# Reading a minibinder interface, side chain by side chain

The starting design was a helical minibinder of 90 residues, set against an ACB domain-containing protein from Sordariomycetes fungi.

Target sequence: MATSEAFQKAAEDSKKLTSKPDNDDLLDLYALYKVANGEDFSKAPAPGMFDLKGKAKYNAWRKVVDEGVKPEQAQEKYIAKVEEMKTKYGYDENKEPEAVGAS

Starting binder: SLFASLDAKPEGPKFSFEEIDRLMKKFESPEVKRFLARAFARFRRKRRRGLSYSESARQTFKEMPDEAARYSREELEDLAKLIAEIHQLQ

This is the structural model for those sequences.
């Protein structure tokens, strides 16, 4: 699935936040990323009973899919969410990238 | 009750991933996981009956006295947190 240059930049920016985002924001970002890339939720493996982070990710992804969000809409929402998170958590374009809910 | 913190929010408790990681590391043994699975089945039934999170945890451990006796009060509070989080995440 082709993604826009703006979406790709937002994904890079999301790794340069200067404070740790809340779990809910990370889960929302993860779910939008999966849909934006056109990943197929029907092929997502169900997490085990004790994989609580996996369950949270699975549930967040399902919610975006159930809301009918299409890949192009997810890219737009992702970009907007990253801009919101830059304000909420701080952003430094020169920071060494960290893993955040985008992957 | 001992588990009163489970009822702090109407939708149920919400723990940071850091706290979940701490609890999962503390209780990684197969014996504890078997206990959790059995306890969760009882807890879920009580939740479906409309009992609060705290009362569901209390009655669950009361129904499993021999297994629950293997854990301290602090450990039972932590196990109840895990059970509640599993329930919220399904």
């Amino acid at each position: 699935m082709a993604t826009s240059e703006a979406f790709q930049k937002a994904a890079e920016d999301s790794k340069k936040l200067t404070s740790k985002p809340d779990n809910d924001d990370l889960l929302d970002l993860y779910a939008l990323y999966k849909v934006a890339n056109g990943e197929d939720f029907s092929k997502a493996p169900a997490p085990g009973m004790f994989d609580l982070k996996g369950k949270a990710k699975y549930n967040a992804w399902r919610k975006v899919v159930d809301e009918g969000v299409k890949p192009e809409q997810a890219q737009e929402k992702y970009i907007a969410k990253v801009e919101e998170m830059k304000t909420k958590y701080g952003y430094d374009e020169n920071k060494e990238p960290e893993a955040v809910g985008a992957s | 009750s001992l588990f009163a913190s489970l009822d702090a929010k109407p939708e149920g408790p919400k723990f940071s991933f850091e706290e979940i990681d701490r609890l999962m590391k503390k209780f990684e043994s197969p014996e504890v996981k078997r206990f959790l699975a059995r306890a969760f089945a009882r807890f879920r039934r009580k939740r479906r009956r409309g009992l609060s999170y705290s009362e569901s945890a209390r009655q669950t451990f009361k129904e499993m006295p021999d297994e629950a006796a293997r854990y301290s009060r602090e450990e039972l509070e932590d196990l109840a947190k895990l059970i509640a989080e599993i329930h919220q995440l399904q």

All structures and outcomes here were computed, and none was measured in an experiment.

The binder gathered three helices around a hydrophobic patch formed by the target's Met49, Phe50 and Leu52, the first two in a loop. Helix 3 lay against that loop, while helix 6 covered the patch and continued to target Lys55, Ala56 and Asn59. Helix 2 met the patch too, and set its Phe17 among target Asn23, Leu27, Lys53 and Ala56. Salt bridges linked binder Lys14, Glu18 and Asp21 to target Asp24, Lys20 and Lys53, respectively.

A script chose the replacements, all in the binder, and each trial was built on and compared with the best design so far.

## Trial 1: Ile86Glu

Ile86, in helix 6, rested against target Met49, Phe50 and Leu52. With glutamate installed, the design was predicted to be a superior binder, and the replacement was carried forward.

Glu86 gave up target Leu52 but still touched Met49 and Phe50, adding a hydrogen bond to the Phe50 backbone and a salt bridge with Lys55. Binder Phe40, Leu82 and Ile83 also closed around target Phe50 as other contacts there fell away. Glutamate probably suited this spot because its flexible stem could pack while its tip reached polar partners.

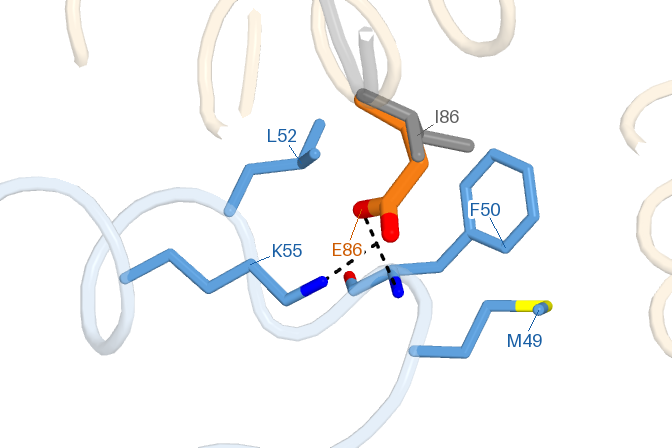
Ile86Glu, with the old side chain in gray, the new one in orange, and target Met49, Phe50, Leu52 and Lys55 in blue. In every panel, a dashed line is a polar contact in that particular model; the text counts only contacts that most of the models share.

## Trial 2: Glu18Asp + Glu85Leu

Glu18 in helix 2 paired with target Lys20, and Glu85 in helix 6 lay against target Leu52. Together, the replacements tightened predicted binding, and both were kept.

Asp18 preserved the salt bridge on a shorter side chain, while Leu85 gave target Leu52 a fully hydrophobic neighbor. That match is a plausible source of the gain, but neither change was tested alone.

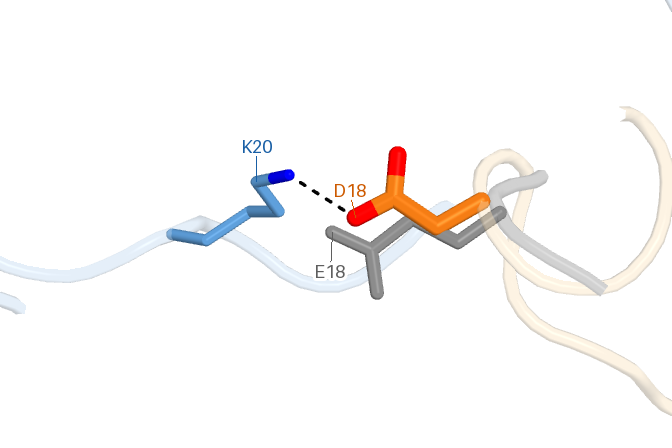
Glu18Asp beside target Lys20.

## Trial 3: Glu86Met

Glu86 held the target's Phe50 backbone and Lys55 through its carboxylate. The methionine variant's computed affinity was on par with the best design so far, so glutamate stayed.

Met86 lost both polar links and lay against target Met49, Phe50 and Leu52. Hydrophobic packing apparently made up the difference, suggesting that a long, flexible side chain could serve here with or without a charge.

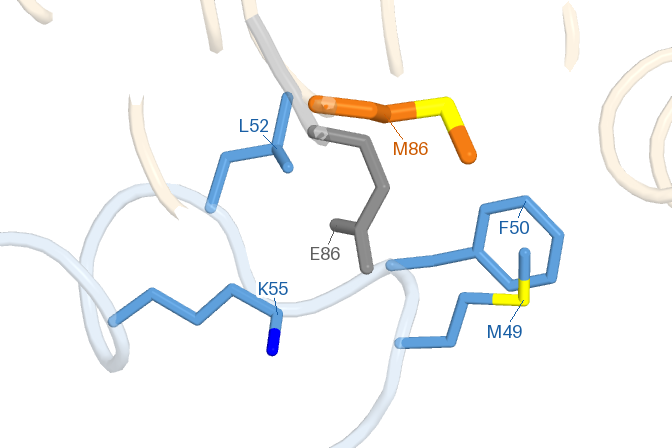
Glu86Met among target Met49, Phe50, Leu52 and Lys55.

## Trial 4: Leu36Val

Leu36, in helix 3, leaned on target Phe50. The prediction for valine was far worse, and leucine remained.

Val36 still touched target Phe50, but binder Phe40 and Ile83 lost that ring, and binder Phe17 lost target Ala56. Valine may have unsettled the surrounding packing, although its own contacts did not explain so large a drop.

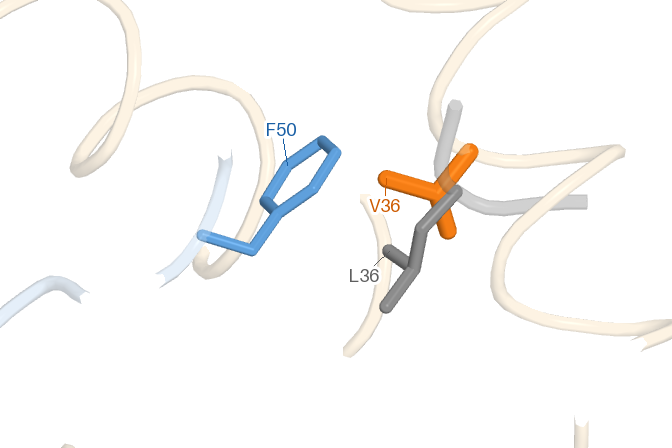
Leu36Val next to target Phe50.

## Trial 5: Phe15Leu + Phe40Tyr

Phe15, in a binder loop, made a backbone hydrogen bond to target Asn23, while Phe40 in helix 3 touched target Phe50. Following the two replacements, the modelled complex was more stable, and both were carried forward.

Leu15 kept the backbone bond, which needs no particular side chain. Tyr40 reached target Met49 as well as Phe50. Broader coverage of that loop may have helped, though the credit belongs to the pair.

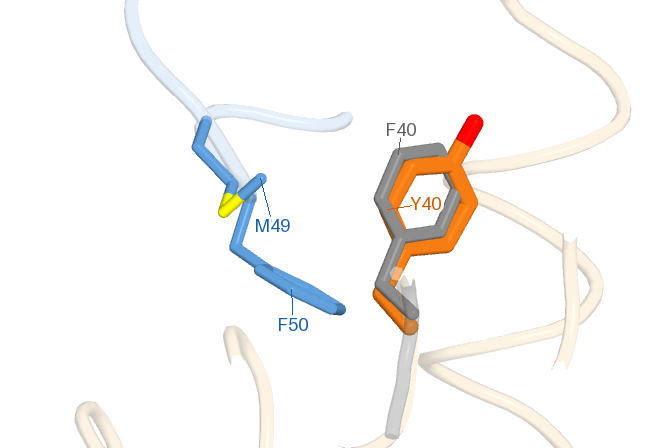
Phe40Tyr with target Met49 and Phe50.

## Trial 6: Glu86Leu + Leu89Lys

Glu86 linked the target's loop to its Lys55. One turn along helix 6, Leu89 touched target Leu52, Lys55 and Ala56 and made a backbone hydrogen bond to Asn59. With both replaced, the design was predicted to be a far inferior binder and was set aside.

Leu86 met target Phe50 and Leu52 but made no polar links, and Lys89 only grazed target Asn59. Binder Tyr40, Leu82 and Ile83 all lost target Phe50, so the damage seemed to spread beyond the replaced residues.

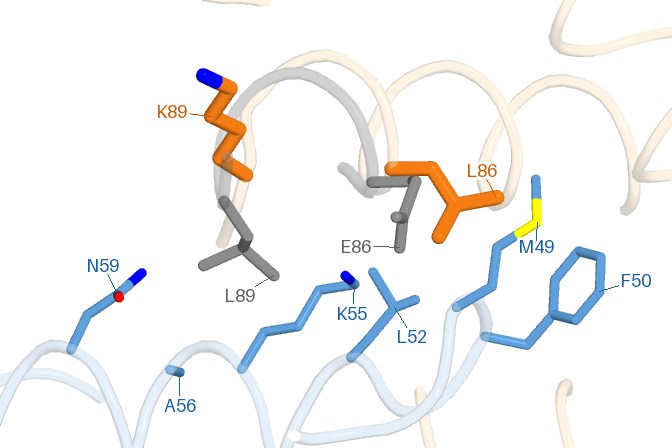
Glu86Leu + Leu89Lys facing target Met49, Phe50, Leu52, Lys55, Ala56 and Asn59.

## Trial 7: Leu89Lys

This time Leu89, the neighbor of target Leu52, Lys55 and Ala56, was replaced alone. Lysine loosened predicted binding and was not kept.

Lys89 retained only target Lys55, and the backbone bond to Asn59 disappeared. Losing hydrophobic contact while bringing two positive charges together was the likely cost. The drop was smaller than in trial 6, implying that Glu86Leu had added harm there.

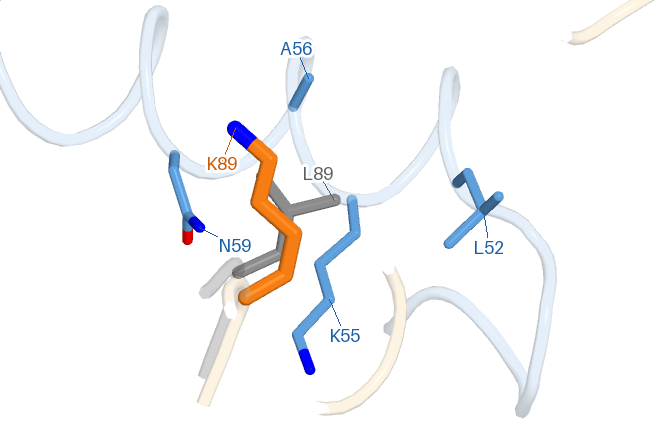
Leu89Lys near target Leu52, Lys55, Ala56 and Asn59.

## Trial 8: Met24Gln + Leu36Phe

Met24 in helix 2 only brushed target Phe50 and Leu52, while Leu36 sat against that same Phe50. The variant's computed affinity declined, and neither replacement was kept.

Gln24 gained a hydrogen bond to the target's Phe50 backbone, and Phe36 touched both Met49 and Phe50. However, binder Tyr40, Ile83 and Glu86 stopped packing against target Phe50. The new contacts may have displaced a better arrangement.

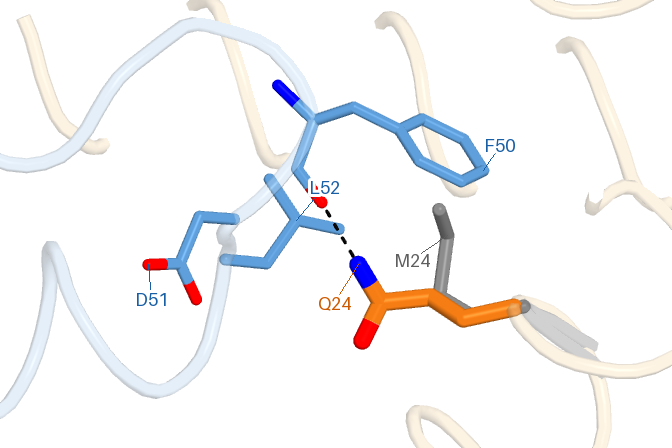
Met24Gln alongside target Phe50, Asp51 and Leu52.

## Trial 9: Ser16Leu + Leu36Phe

Ser16, in a binder loop, lay at the fringe of target Asn23, and Leu36 supported target Phe50. This pair came out far worse in the prediction and was dropped.

Leu16 merely skimmed target Asp22 and Asn23. Phe36 again reached target Met49, and the same binder residues as in trial 8 lost their packing against Phe50. The repeat suggested crowding by the larger ring, though the contacts did not explain the steeper fall.

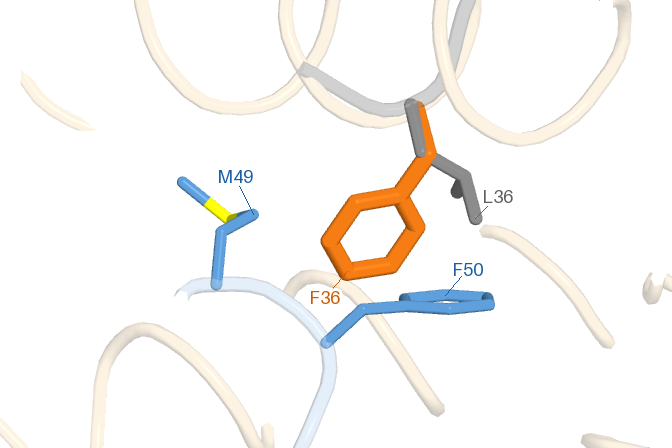
Leu36Phe beside target Met49 and Phe50.

## Trial 10: Phe17Gln + Met24Leu

Phe17 in helix 2 now spanned target Asn23, Leu26, Leu27, Lys53 and Ala56, with a backbone hydrogen bond to Asn23. Met24 hovered near target Phe50 and Leu52. After both replacements, the modelled complex was much less stable, and the pair was rejected.

Leu24 gained packing against target Leu52, but Gln17 made only a hydrogen bond to Asn23, and binder Leu15 lost its backbone bond. A polar amide probably could not stand in for the ring's broad hydrophobic surface.

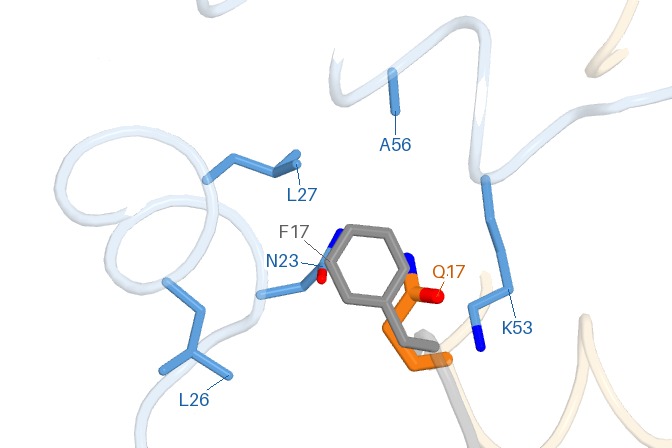
Phe17Gln among target Asn23, Leu26, Leu27, Lys53 and Ala56.

## Trial 11: Phe17Leu

Phe17 bridged two helical stretches of the target, one bearing Leu27 and the other Ala56. With leucine in its place, the design was predicted to be an inferior binder, so phenylalanine stayed.

Leu17 kept the backbone bond and touched target Asn23, Leu26 and Lys53, but fell short of Leu27 and Ala56. Hydrophobic character apparently did only part of the job without the ring's reach.

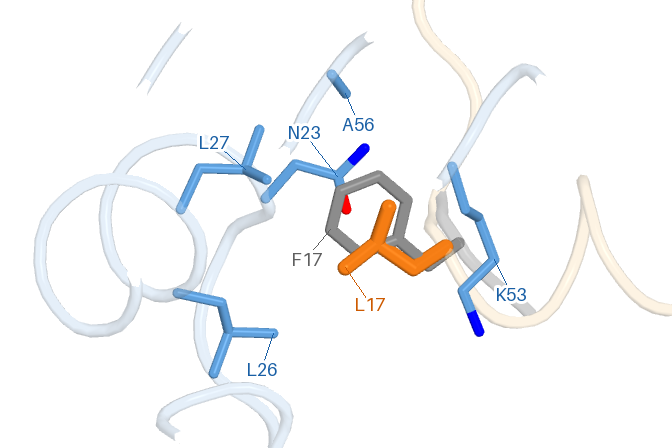
Phe17Leu with target Asn23, Leu26, Leu27, Lys53 and Ala56.

## Trial 12: Leu36Ile

Leu36, adjoining target Phe50, was exchanged for its isomer. The replacement preserved predicted binding, leaving the best design so far unchanged.

Ile36 maintained the contact, although binder Tyr40 lost target Met49 and binder Leu82 lost target Phe50. Isoleucine branches next to the backbone just as valine does, so branching alone was unlikely to explain trial 4.

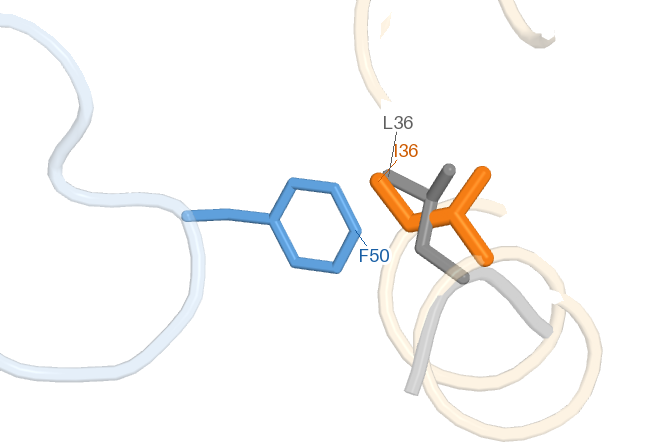
Leu36Ile next to target Phe50.

## Trial 13: Phe17Leu + Glu86Ile

Phe17 reached across to target Leu27 and Ala56, while Glu86 bonded to target Phe50 and Lys55. Computed affinity declined sharply for this variant, and it was discarded.

Leu17 touched only target Asn23 and Lys53, and Ile86 met Met49 and Phe50 without polar links. The result was poorer than for Phe17Leu alone, consistent with glutamate's advantage over isoleucine in trial 1.

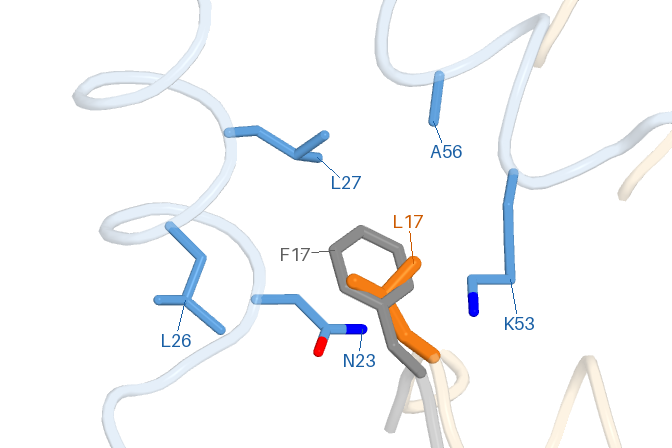
Phe17Leu facing target Asn23, Leu26, Leu27, Lys53 and Ala56.

## Trial 14: Leu15Ala + Leu89Lys

Leu15 bonded through its backbone to target Asn23, and Leu89 covered target Leu52, Lys55 and Ala56. The computed verdict was far worse, so both leucines remained.

Ala15 kept its bond, but Lys89 scarcely reached target Lys55 and Asn59. The loss exceeded that of Leu89Lys alone, hinting that the Leu15 side chain had a supporting role that the contacts did not reveal.

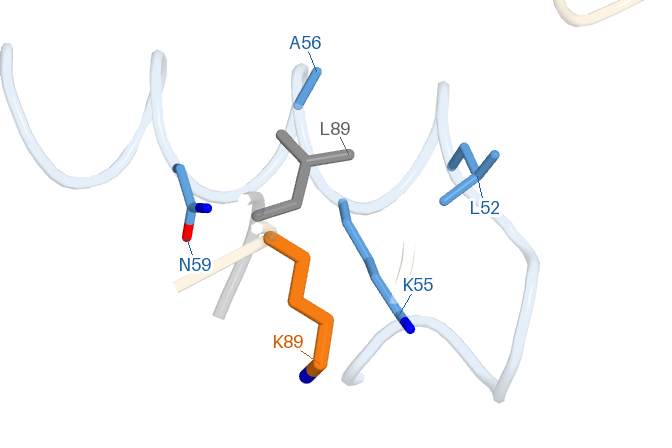
Leu89Lys with target Leu52, Lys55, Ala56 and Asn59.

## Trial 15: Phe17Val

The Phe17 ring lay among target Asn23, Leu26, Leu27, Lys53 and Ala56. Following the change to valine, the complex was predicted to be much less stable, and the variant was dropped.

Val17 touched only target Asn23, and the backbone bonds from binder positions 15 and 17 both vanished. The decline from phenylalanine through leucine to valine suggested that this site needed filling.

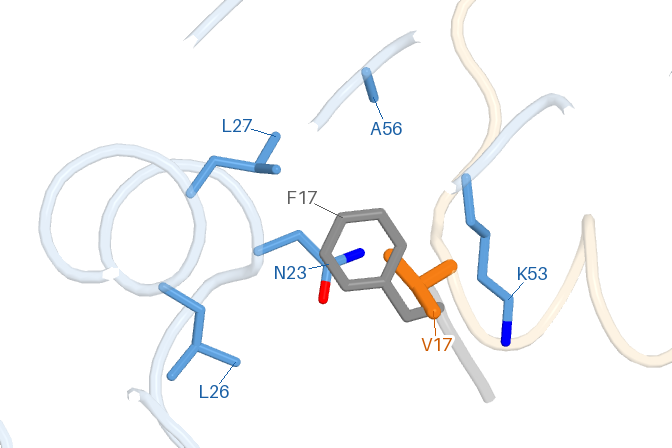
Phe17Val among target Asn23, Leu26, Leu27, Lys53 and Ala56.

## Trial 16: Asp18Pro + Leu36Ala

Asp18 formed the salt bridge with target Lys20, and Leu36 bordered target Phe50. With proline and alanine installed, the design was expected to be an inferior binder and was not adopted.

Pro18 lost the salt bridge, and neighboring Phe17 lost target Leu26 and its backbone bond to Asn23, perhaps because proline constrained the helix. Ala36 still touched target Phe50. The penalty was milder than for Leu36Val, so size alone did not account for the results at position 36.

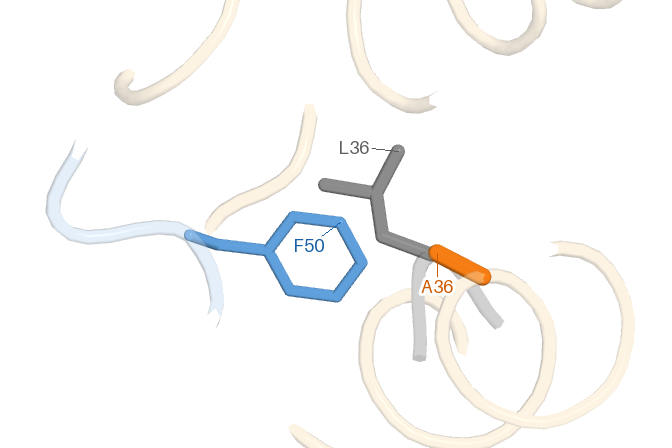
Leu36Ala beside target Phe50.

## Trial 17: Ile83Val

Ile83, in helix 6, belonged to the cluster around target Phe50. Shortening it to valine preserved modelled binding, and without a gain, isoleucine stayed.

Val83 still reached the ring, so the extra carbon seemed dispensable. As in trial 12, binder Tyr40 lost target Met49 and binder Leu82 lost target Phe50 at no evident cost.

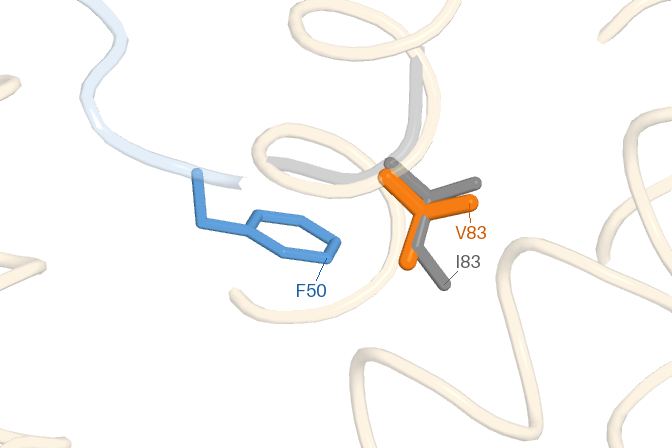
Ile83Val near target Phe50.

## Trial 18: Phe17Gln + Leu82Ile

Phe17 filled the site around target Leu26, Leu27 and Ala56, while Leu82 in helix 6 touched target Phe50. The variant's computed affinity fell far below that of the best design so far, and neither change was kept.

Ile82 held its contact, but Gln17 engaged only target Asn23, and binder Leu15 again lost its backbone bond. The resemblance to trial 10 pointed to the missing ring, although glutamine was never tested alone.

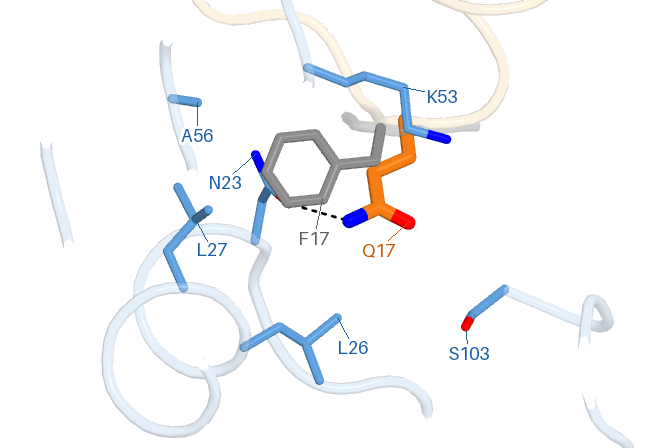
Phe17Gln with target residues including Asn23, Leu26, Leu27, Lys53 and Ala56.

## Trial 19: Ser16Ala + Leu89Val

Ser16 made glancing contact with target Asn23, and Leu89 lay across target Leu52, Lys55 and Ala56. After these replacements, the modelled complex was less stable, and the pair was set aside.

Ala16 remained peripheral. Val89 kept target Lys55 and the backbone bond to Asn59 but lost Leu52 and Ala56. Its shorter reach was the likelier cause, though the pairing left that unproven.

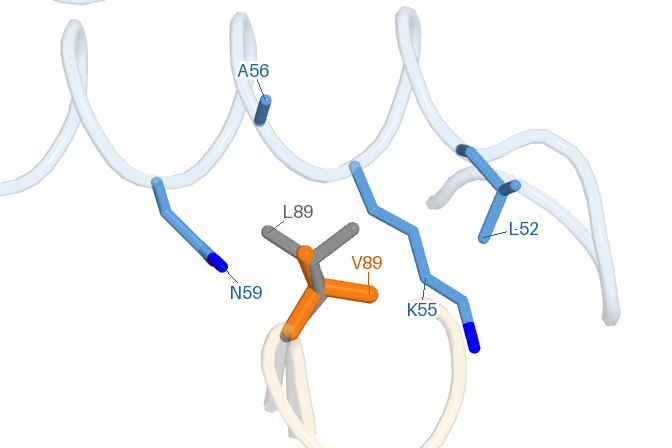
Leu89Val facing target Leu52, Lys55, Ala56 and Asn59.

## The final design and what this target wants

The best design overall came from trial 5 and carried Phe15Leu + Glu18Asp + Phe40Tyr + Glu85Leu + Ile86Glu. It was predicted to bind far better than the start, with a confidently modelled interface.

Final binder: SLFASLDAKPEGPKLSFDEIDRLMKKFESPEVKRFLARAYARFRRKRRRGLSYSESARQTFKEMPDEAARYSREELEDLAKLIALEHQLQ

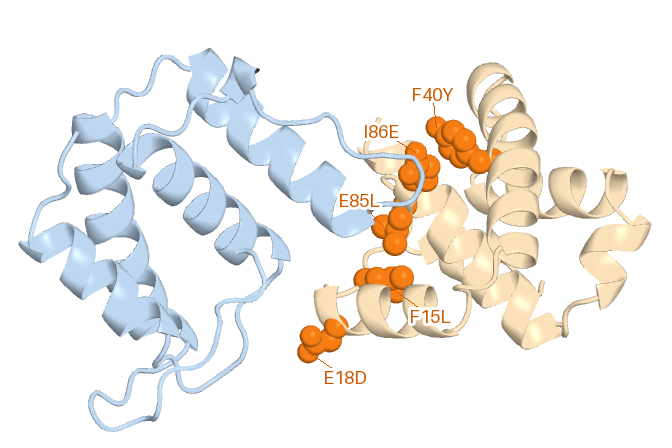
The final complex, with the target in pale blue, the binder in pale orange and side chains that differ from the start as orange spheres.

The predictions favored two hydrophobic anchors on the binder. Phe17 filled the site among target Asn23, Leu26, Leu27, Lys53 and Ala56, while Leu89 covered target Leu52, Lys55 and Ala56. Every variant with a smaller, polar or charged residue at either anchor fared worse.

They also favored a fitted cluster around target Met49, Phe50 and Leu52, with leucine or isoleucine at binder position 36 and isoleucine or valine at 83. Binder Tyr40 and Leu85 joined that cluster, each as half of a favorable pair. Position 86 did best with a long, flexible side chain, either glutamate reaching the target's Phe50 backbone and Lys55, or methionine relying on packing. Nearby, binder Asp18 and Asp21 complemented target Lys20 and Lys53, though their contributions were not isolated.

By these predictions, the things to avoid were trimming the anchors, putting lysine at binder position 89 beside target Lys55, and using isoleucine or probably leucine at 86. At position 36, valine was costly, and phenylalanine appeared only in losing pairs, where new contacts came at the expense of the existing fit around target Phe50.